# Mutating a nanobody against a DUF2314 protein

The target is a DUF2314 domain-containing protein from Bacillales.

Target sequence: MYKLMNAVVQNKLHPNTFEIPTKSDIAKIKIDTYVKLCFEEVGKQSERMWVLVTFADGENFNGVLHNQPVGLRSVKHGDVVKFKHYNILSAPY

Starting nanobody, numbered sequentially along the chain: QVQLVESGGGLVQPGRSLRLSCAASGYNADLLEKAWYRQAPGKQRELVASITITGRTKYADSVKGRFTISRDNGKNTVYLQMNSLKPEDTAVYYCNVPFSDYWGQGTQVTVSS

This is the structural model for those sequences.
């Protein structure tokens, strides 16, 4: 089973080298926006992948994974992914 | 897995039209953004047009007003209507899901007298 990295926690641990979107950036995320999430499985390298947002209310999101995972086995291209604002690593606006 | 198959390329005279098709199949293929890219000899591959599940479109400046992207979700197919073709449109056209590493063989469009 995969988990999503909590990007806010990682930013707090590494504030100078791990950047995250601002609250204002998160509030602008809507349907048809790509966001990057970090997918993790026990015993595997994490993969940072792009998800096209299909539902957004500023806190809760659904999207569709657009990358092919390289090593992860519990998630695949085209999967619907549920996530929170604190899972978002970056968003082109 | 998602598969994309391009068709509809050919040799045409300047000013004429072509319609490219991208037939999609596979798991949740209808949920994915589809894009047309092209690559002319000696040039980098460039985005031509894209369309999301909600129908939002985007076009390269060089094709705006001449090309139209559309999708038929009932057939899981995306089209590129190419009007007023110019020699500069000569390229191999690829259908792709953005951020995907999969590229088909593409379809050749040649605009020449």
């Amino acid at each position: 089973m995969y988990k999503l990295m909590n990007a806010v926690v990682q930013n707090k641990l590494h504030p100078n080298t791990f950047e995250i979107p601002t609250k204002s950036d998160i509030a602008k995320i809507k349907i048809d926006t790509y966001v990057k999430l970090c997918f993790e499985e026990v015993g595997k390298q994490s993969e940072r992948m792009w998800v096209l947002v299909t539902f957004a209310d500023g806190e809760n999101f659904n999207g569709v994974l657009h990358n092919q995972p390289v090593g992860l086995r519990s998630v695949k291209h085209g999967d619907v992914v549920k996530f929170k604002h604190y899972n978002i690593l970056s968003a082109p606006y | 897995q998602v598969q994309l198959v391009e068709s509809g390329g050919g040799l045409v005279q300047p000013g004429r039209s072509l319609r490219l098709s991208c037939a999609a199949s596979g798991y949740n293929a209808d949920l994915l953004e589809k894009a047309w890219y092209r690559q002319a000899p000696g040039k980098q591959r460039e985005l031509v047009a894209s369309i999301t599940i909600t129908g939002r479109t985007k076009y390269a400046d060089s094709v705006k007003g001449r090309f139209t992207i559309s999708r038929d979700n009932g057939k899981n197919t995306v089209y590129l209507q190419m009007n007023s073709l110019k020699p500069e449109d000569t390229a191999v056209y690829y259908c792709n899901v953005p951020f995907s590493d999969y590229w088909g063989q593409g379809t050749q469009v040649t605009v020449s007298s």

Every structure and binding outcome here is a computed prediction, not a measurement.

## Y27V/L32R

In the binder's CDR1 loop, Y27 rests on target K76, G78 and D79 and hydrogen-bonds to D79, while L32 sits against target H66 and H77. After Y27V/L32R, how well does the nanobody bind?

Probably far less well than the starting design. No reliable binding geometry emerges, perhaps because valine lacks tyrosine's reach and arginine puts charge into a packing site.

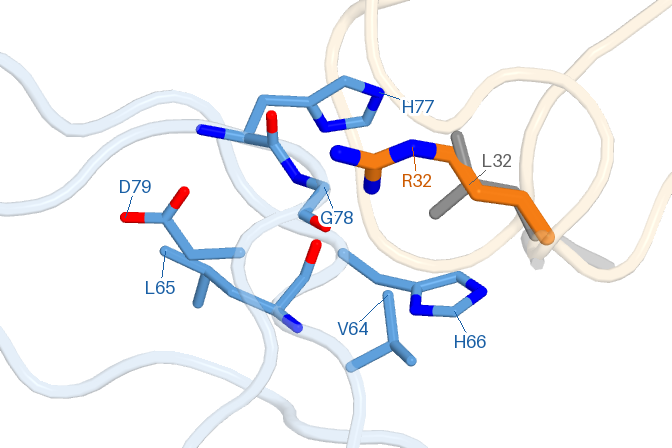
L32R overlaid on the earlier pose, with the old side chain gray, the new one orange and target residues, including H66 and H77, blue. Dashes in these pictures mark polar contacts in a single prediction; the text follows the consensus of the predictions, so the two can differ.

## T52S/R56P

In CDR2, binder T52 and R56 both press against target D32 and hydrogen-bond to it, R56 to its backbone. Does binding get worse or better with T52S/R56P?

Much worse, most likely. S52 keeps its bond and binder I53 gains contact with target L52, but P56 only grazes D32. A looser hold on that aspartate is the likely cost.

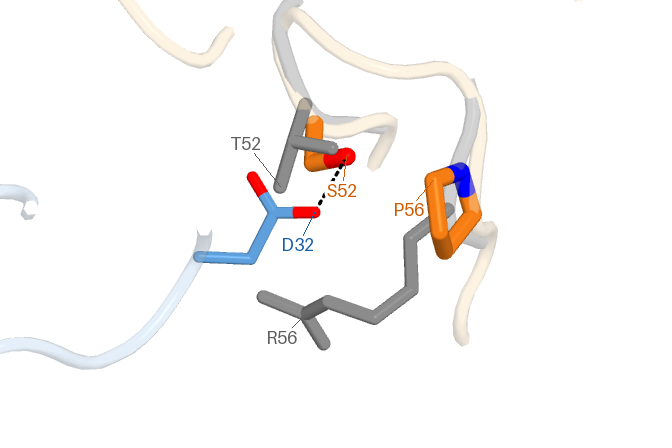
T52S and R56P beside target D32.

## Y27P/T52P

Binder Y27 and T52 each bond to a target aspartate, D79 and D32 respectively. How do two proline swaps alter the interaction?

It is predicted to weaken sharply, and the mutant cannot be placed with confidence. Proline offers no hydroxyl and may distort both loops.

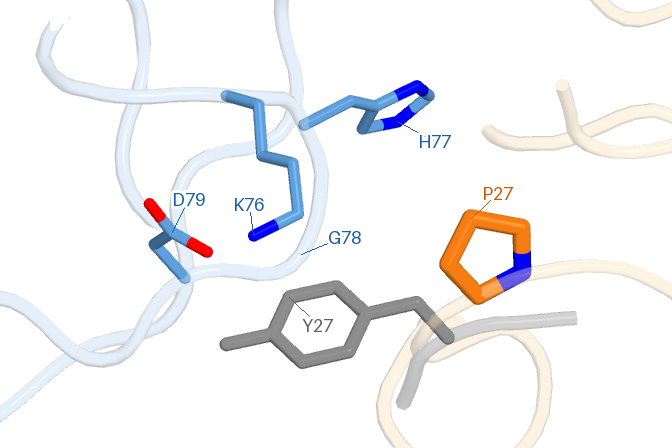
Y27P near target K76, G78 and D79.

## Y27F/Y102I

This mutant removes the hydroxyl of binder Y27, by target D79, and replaces CDR3's Y102, which bonds to target Q68. Would it bind better or worse than the running best?

Worse; predicted binding drops steeply. F27 still lies on target K76 and G78 but loses D79, and I102 merely brushes target H77. Either lost hydrogen bond could matter.

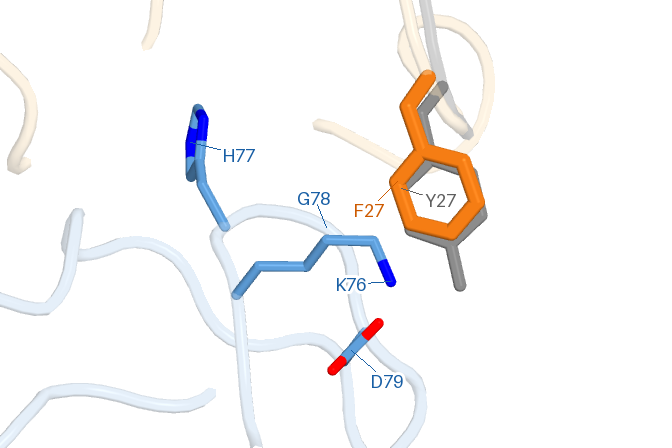
Y27F beside target K76, G78 and D79.

## P98Y/F99K

In CDR3, binder P98 grazes target Y34 and H66. Its neighbor F99 nestles against target Y34, W50 and H66, with a backbone bond to N67. Does P98Y/F99K compromise binding?

Yes, severely, in the prediction. No dependable pose appears. Charged lysine is plausibly a poor substitute for a ring on this aromatic patch.

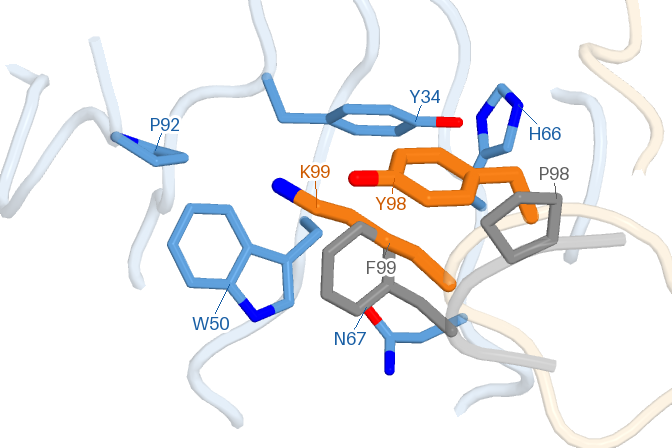
P98Y and F99K overlaid on the earlier pose, near target Y34, W50 and H66.

## K34R/T52S

Binder K34 has no lasting target contact, while T52 bonds to target D32. After these two conservative swaps, how well does the nanobody bind?

Probably much less well than before. Its placement is uncertain, so contacts cannot explain why such mild swaps cost so much.

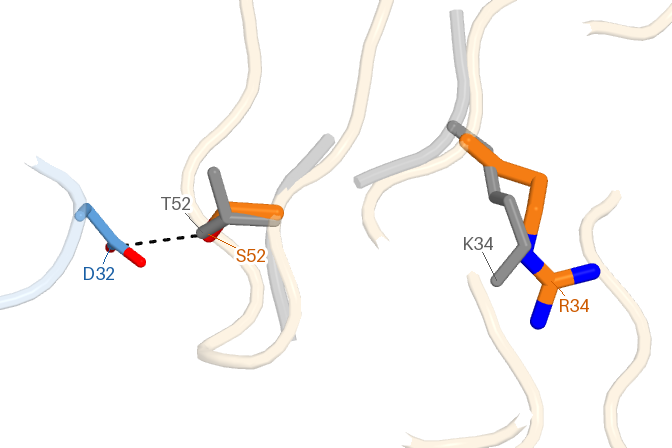
K34R and T52S with target D32.

## Y27R/L32Y

Binder Y27 lies along target K76, G78 and D79, and L32 meets target H66 and H77. Does Y27R/L32Y make binding worse or better?

Far worse, most likely, with no convincing pose. Arginine could pair with D79 in principle, but K76 may repel it, and tyrosine may crowd the histidines.

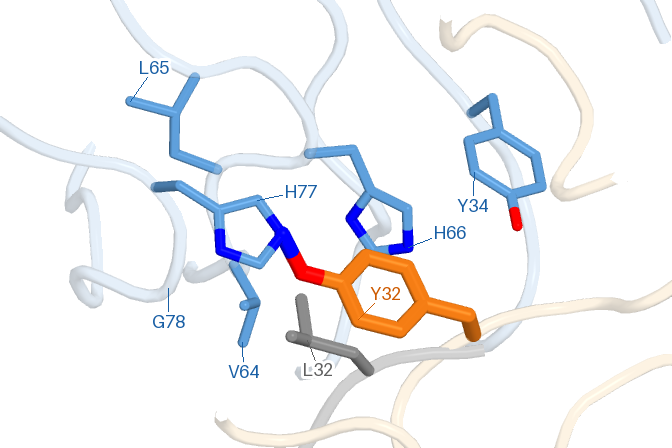
L32Y near target V64, H66 and H77.

## N28Q/E33S

Binder N28 touches target G78 and bonds to its backbone. Binder E33 touches and bonds to target Y34, with a backbone bond to H66. What does N28Q/E33S do to the interaction?

It is expected to diminish greatly, and no clear arrangement emerges. Hydrogen bonds depend on distance, so glutamine may overshoot while serine falls short.

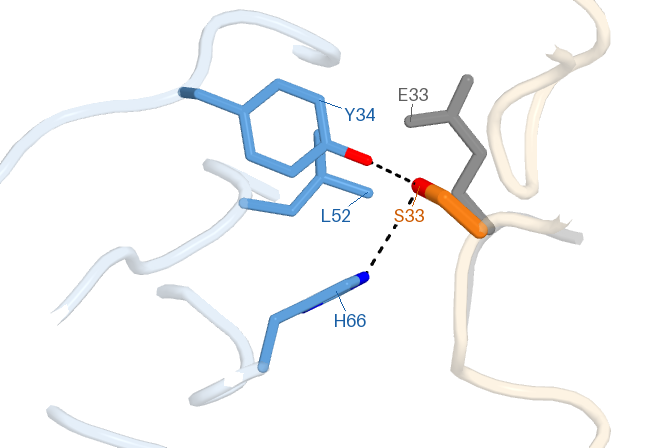
E33S with target Y34, L52 and H66.

## D30Y/P98I

Binder D30, in CDR1, makes no stable target contact, and P98 only skims target Y34 and H66. If you ordered D30Y/P98I, should you expect better or worse binding?

Better; predicted binding improves, and this mutant becomes the running best, carrying both swaps forward. I98 packs against target Y34, while Y30 finds no steady partner. Added hydrophobic contact may outweigh the loss of two bonds, from binder F99 to target N67 and binder Y102 to target Q68, though neither swap can be credited alone.

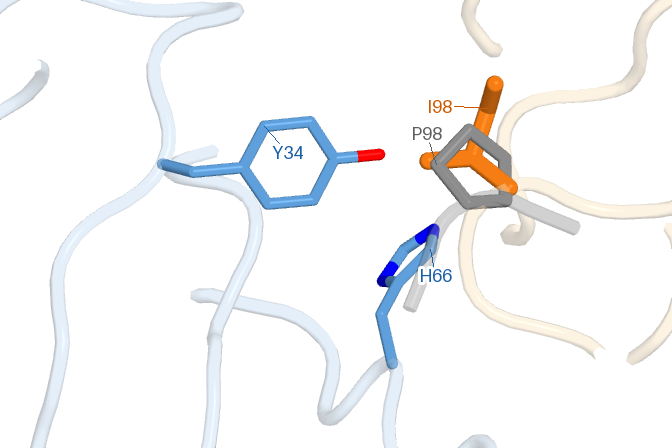
P98I beside target Y34 and H66.

## I98L/F99L

Binder I98 now leans on target Y34, and F99 on target Y34, W50 and H66. Do two leucines compromise binding relative to the running best?

Yes, the predicted loss is large. Both still reach Y34, and L99 keeps W50, but it loses H66. Spanning all three may take a broad, flat ring.

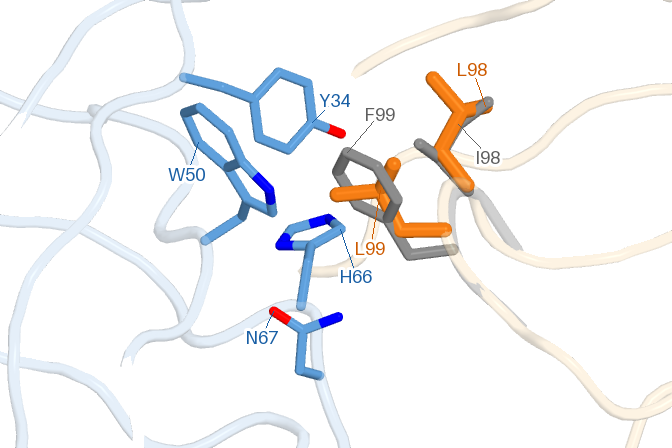
I98L and F99L with target Y34, W50 and H66.

## Y27D/F99Y

These swaps put an acid at binder Y27, next to target D79, and add a hydroxyl to F99 on the target's aromatic patch. How well does this mutant bind?

Probably far less well than before. D27 scarcely meets target G78, possibly repelled by D79. Y99 keeps target Y34 and W50 and regains the N67 backbone bond, but loses H66. Other contacts shuffle too, with binder L32 trading target H77 for V64.

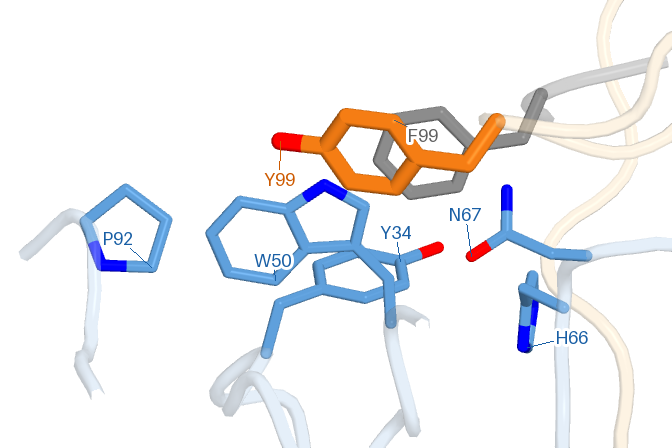
F99Y among target Y34, W50, H66 and N67.

## T54F/I98L

Binder T54, in CDR2, touches target I31 and bonds to D32, while I98 rests on target Y34. Is binding worse or better with T54F/I98L?

Much worse, most likely. F54 contacts the target's I31, D32 and T54 but makes no hydrogen bond, and L98 only grazes target H66. The lost bond and Y34 packing may outweigh the gains, which include a salt bridge from binder R56 to target D32.

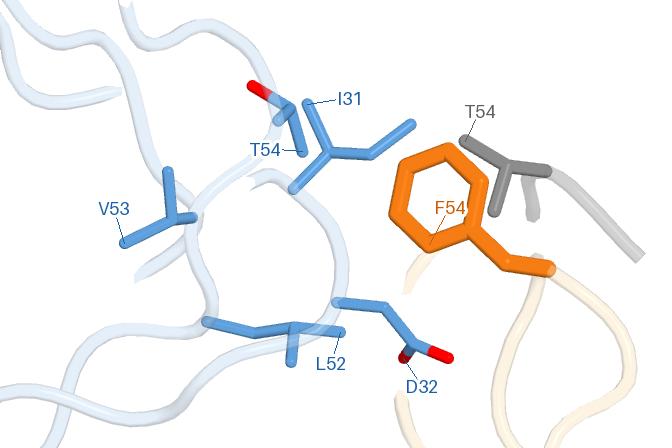
Binder T54F near the target's I31, D32 and T54.

## Y27L/T54K

Binder Y27 and T54 bond to target D79 and D32 respectively. How does Y27L/T54K change the interaction?

The modelled interaction is greatly diminished, with no trustworthy pose. Leucine cannot replace tyrosine's hydrogen bond, and lysine, despite a charge that suits D32, may be too long.

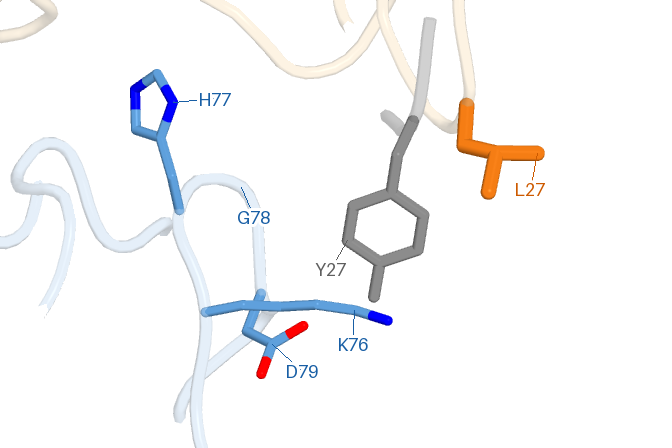
Y27L overlaid on the earlier pose, by target K76, G78 and D79.

## I53A/T54S

Binder I53 has no persistent target contact, while T54 meets target I31 and bonds to D32. Does trimming both give better or worse binding than the running best?

Better; predicted binding improves, and both swaps join the running best. S54 keeps the D32 bond without the I31 contact, and A53 has no steady partner. Smaller side chains may let the loop settle, but the contacts don't explain the gain.

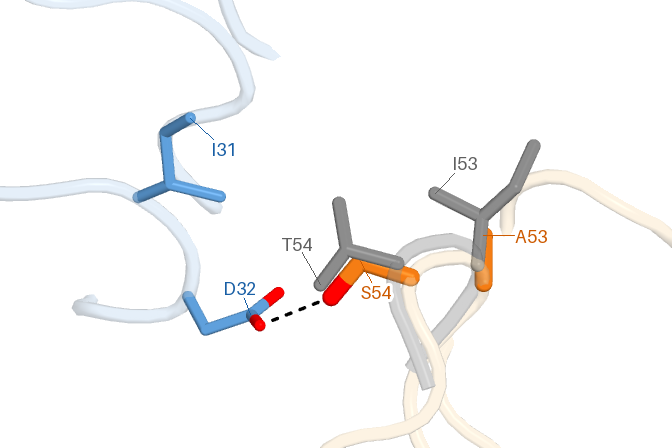
I53A and T54S beside target I31 and D32.

## Y27D/T52G

Binder Y27 still bonds to target D79. Binder T52 bonds to target D32 and now sits against both D32 and L52. Does Y27D/T52G compromise binding?

Yes, heavily, by prediction, and no reliable complex emerges. Aspartate probably repels D79, while glycine has no side chain to offer D32.

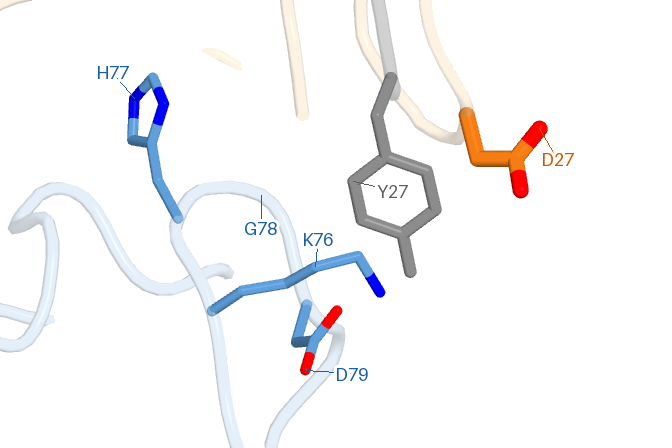
Y27D near target K76, G78 and D79.

## L31I/T52L

Binder L31, in CDR1, rests on target V64, and T52 on target D32 and L52. After L31I/T52L, how well does the nanobody bind?

Probably far less well than before, and its position is unresolved. Leucine cannot hydrogen-bond to D32, and isoleucine's earlier branch may fit V64 poorly.

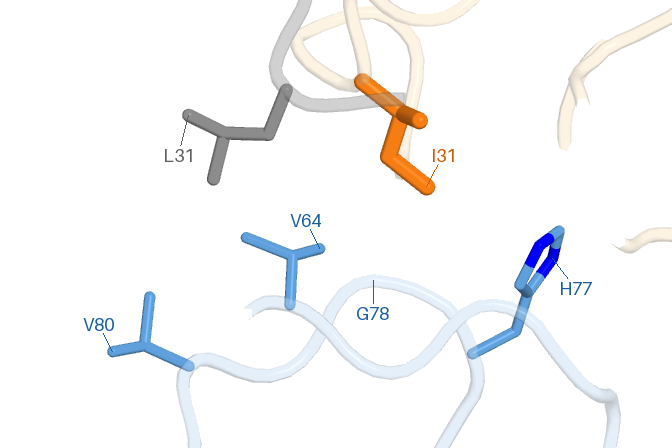
L31I overlaid on the earlier pose, near target V64, H77 and G78.

## The final design and what the target wants

The overall best is D30Y/I53A/T54S/P98I, predicted to bind far better than the start, with a confidently modelled interface.

Final sequence: QVQLVESGGGLVQPGRSLRLSCAASGYNAYLLEKAWYRQAPGKQRELVASITASGRTKYADSVKGRFTISRDNGKNTVYLQMNSLKPEDTAVYYCNVIFSDYWGQGTQVTVSS

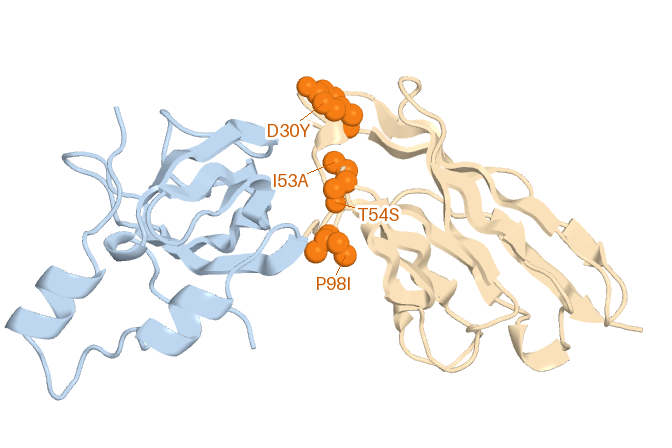
The final complex, with the target pale blue, the binder pale orange and side chains changed from the start as orange spheres.

Every mutant pairs two swaps, so lessons about single positions are inferences.

In CDR1, the predictions favor tyrosine at binder position 27, with a ring for target K76 and G78 and a hydroxyl for D79. Every mutant replacing it fares far worse. Hydrophobic L31 and L32 cover target V64, H66 and H77, while polar N28 and E33 bond to target G78, Y34 and H66.

In CDR2, they favor surrounding target D32 with hydrogen-bond donors: threonine at binder position 52, a small hydroxyl side chain at 54 and arginine at 56.

In CDR3, they favor phenylalanine at 99, spanning target Y34, W50 and H66. Binder I98 is retained too, although its Y34 packing is not among the final design's main contacts.

The predictions argue against prolines in place of CDR1 or CDR2 contacts, an acid facing target D79, and larger side chains at binder positions 32 and 54. Both gains come from changing loosely engaged positions while preserving the chemistry of the central contacts.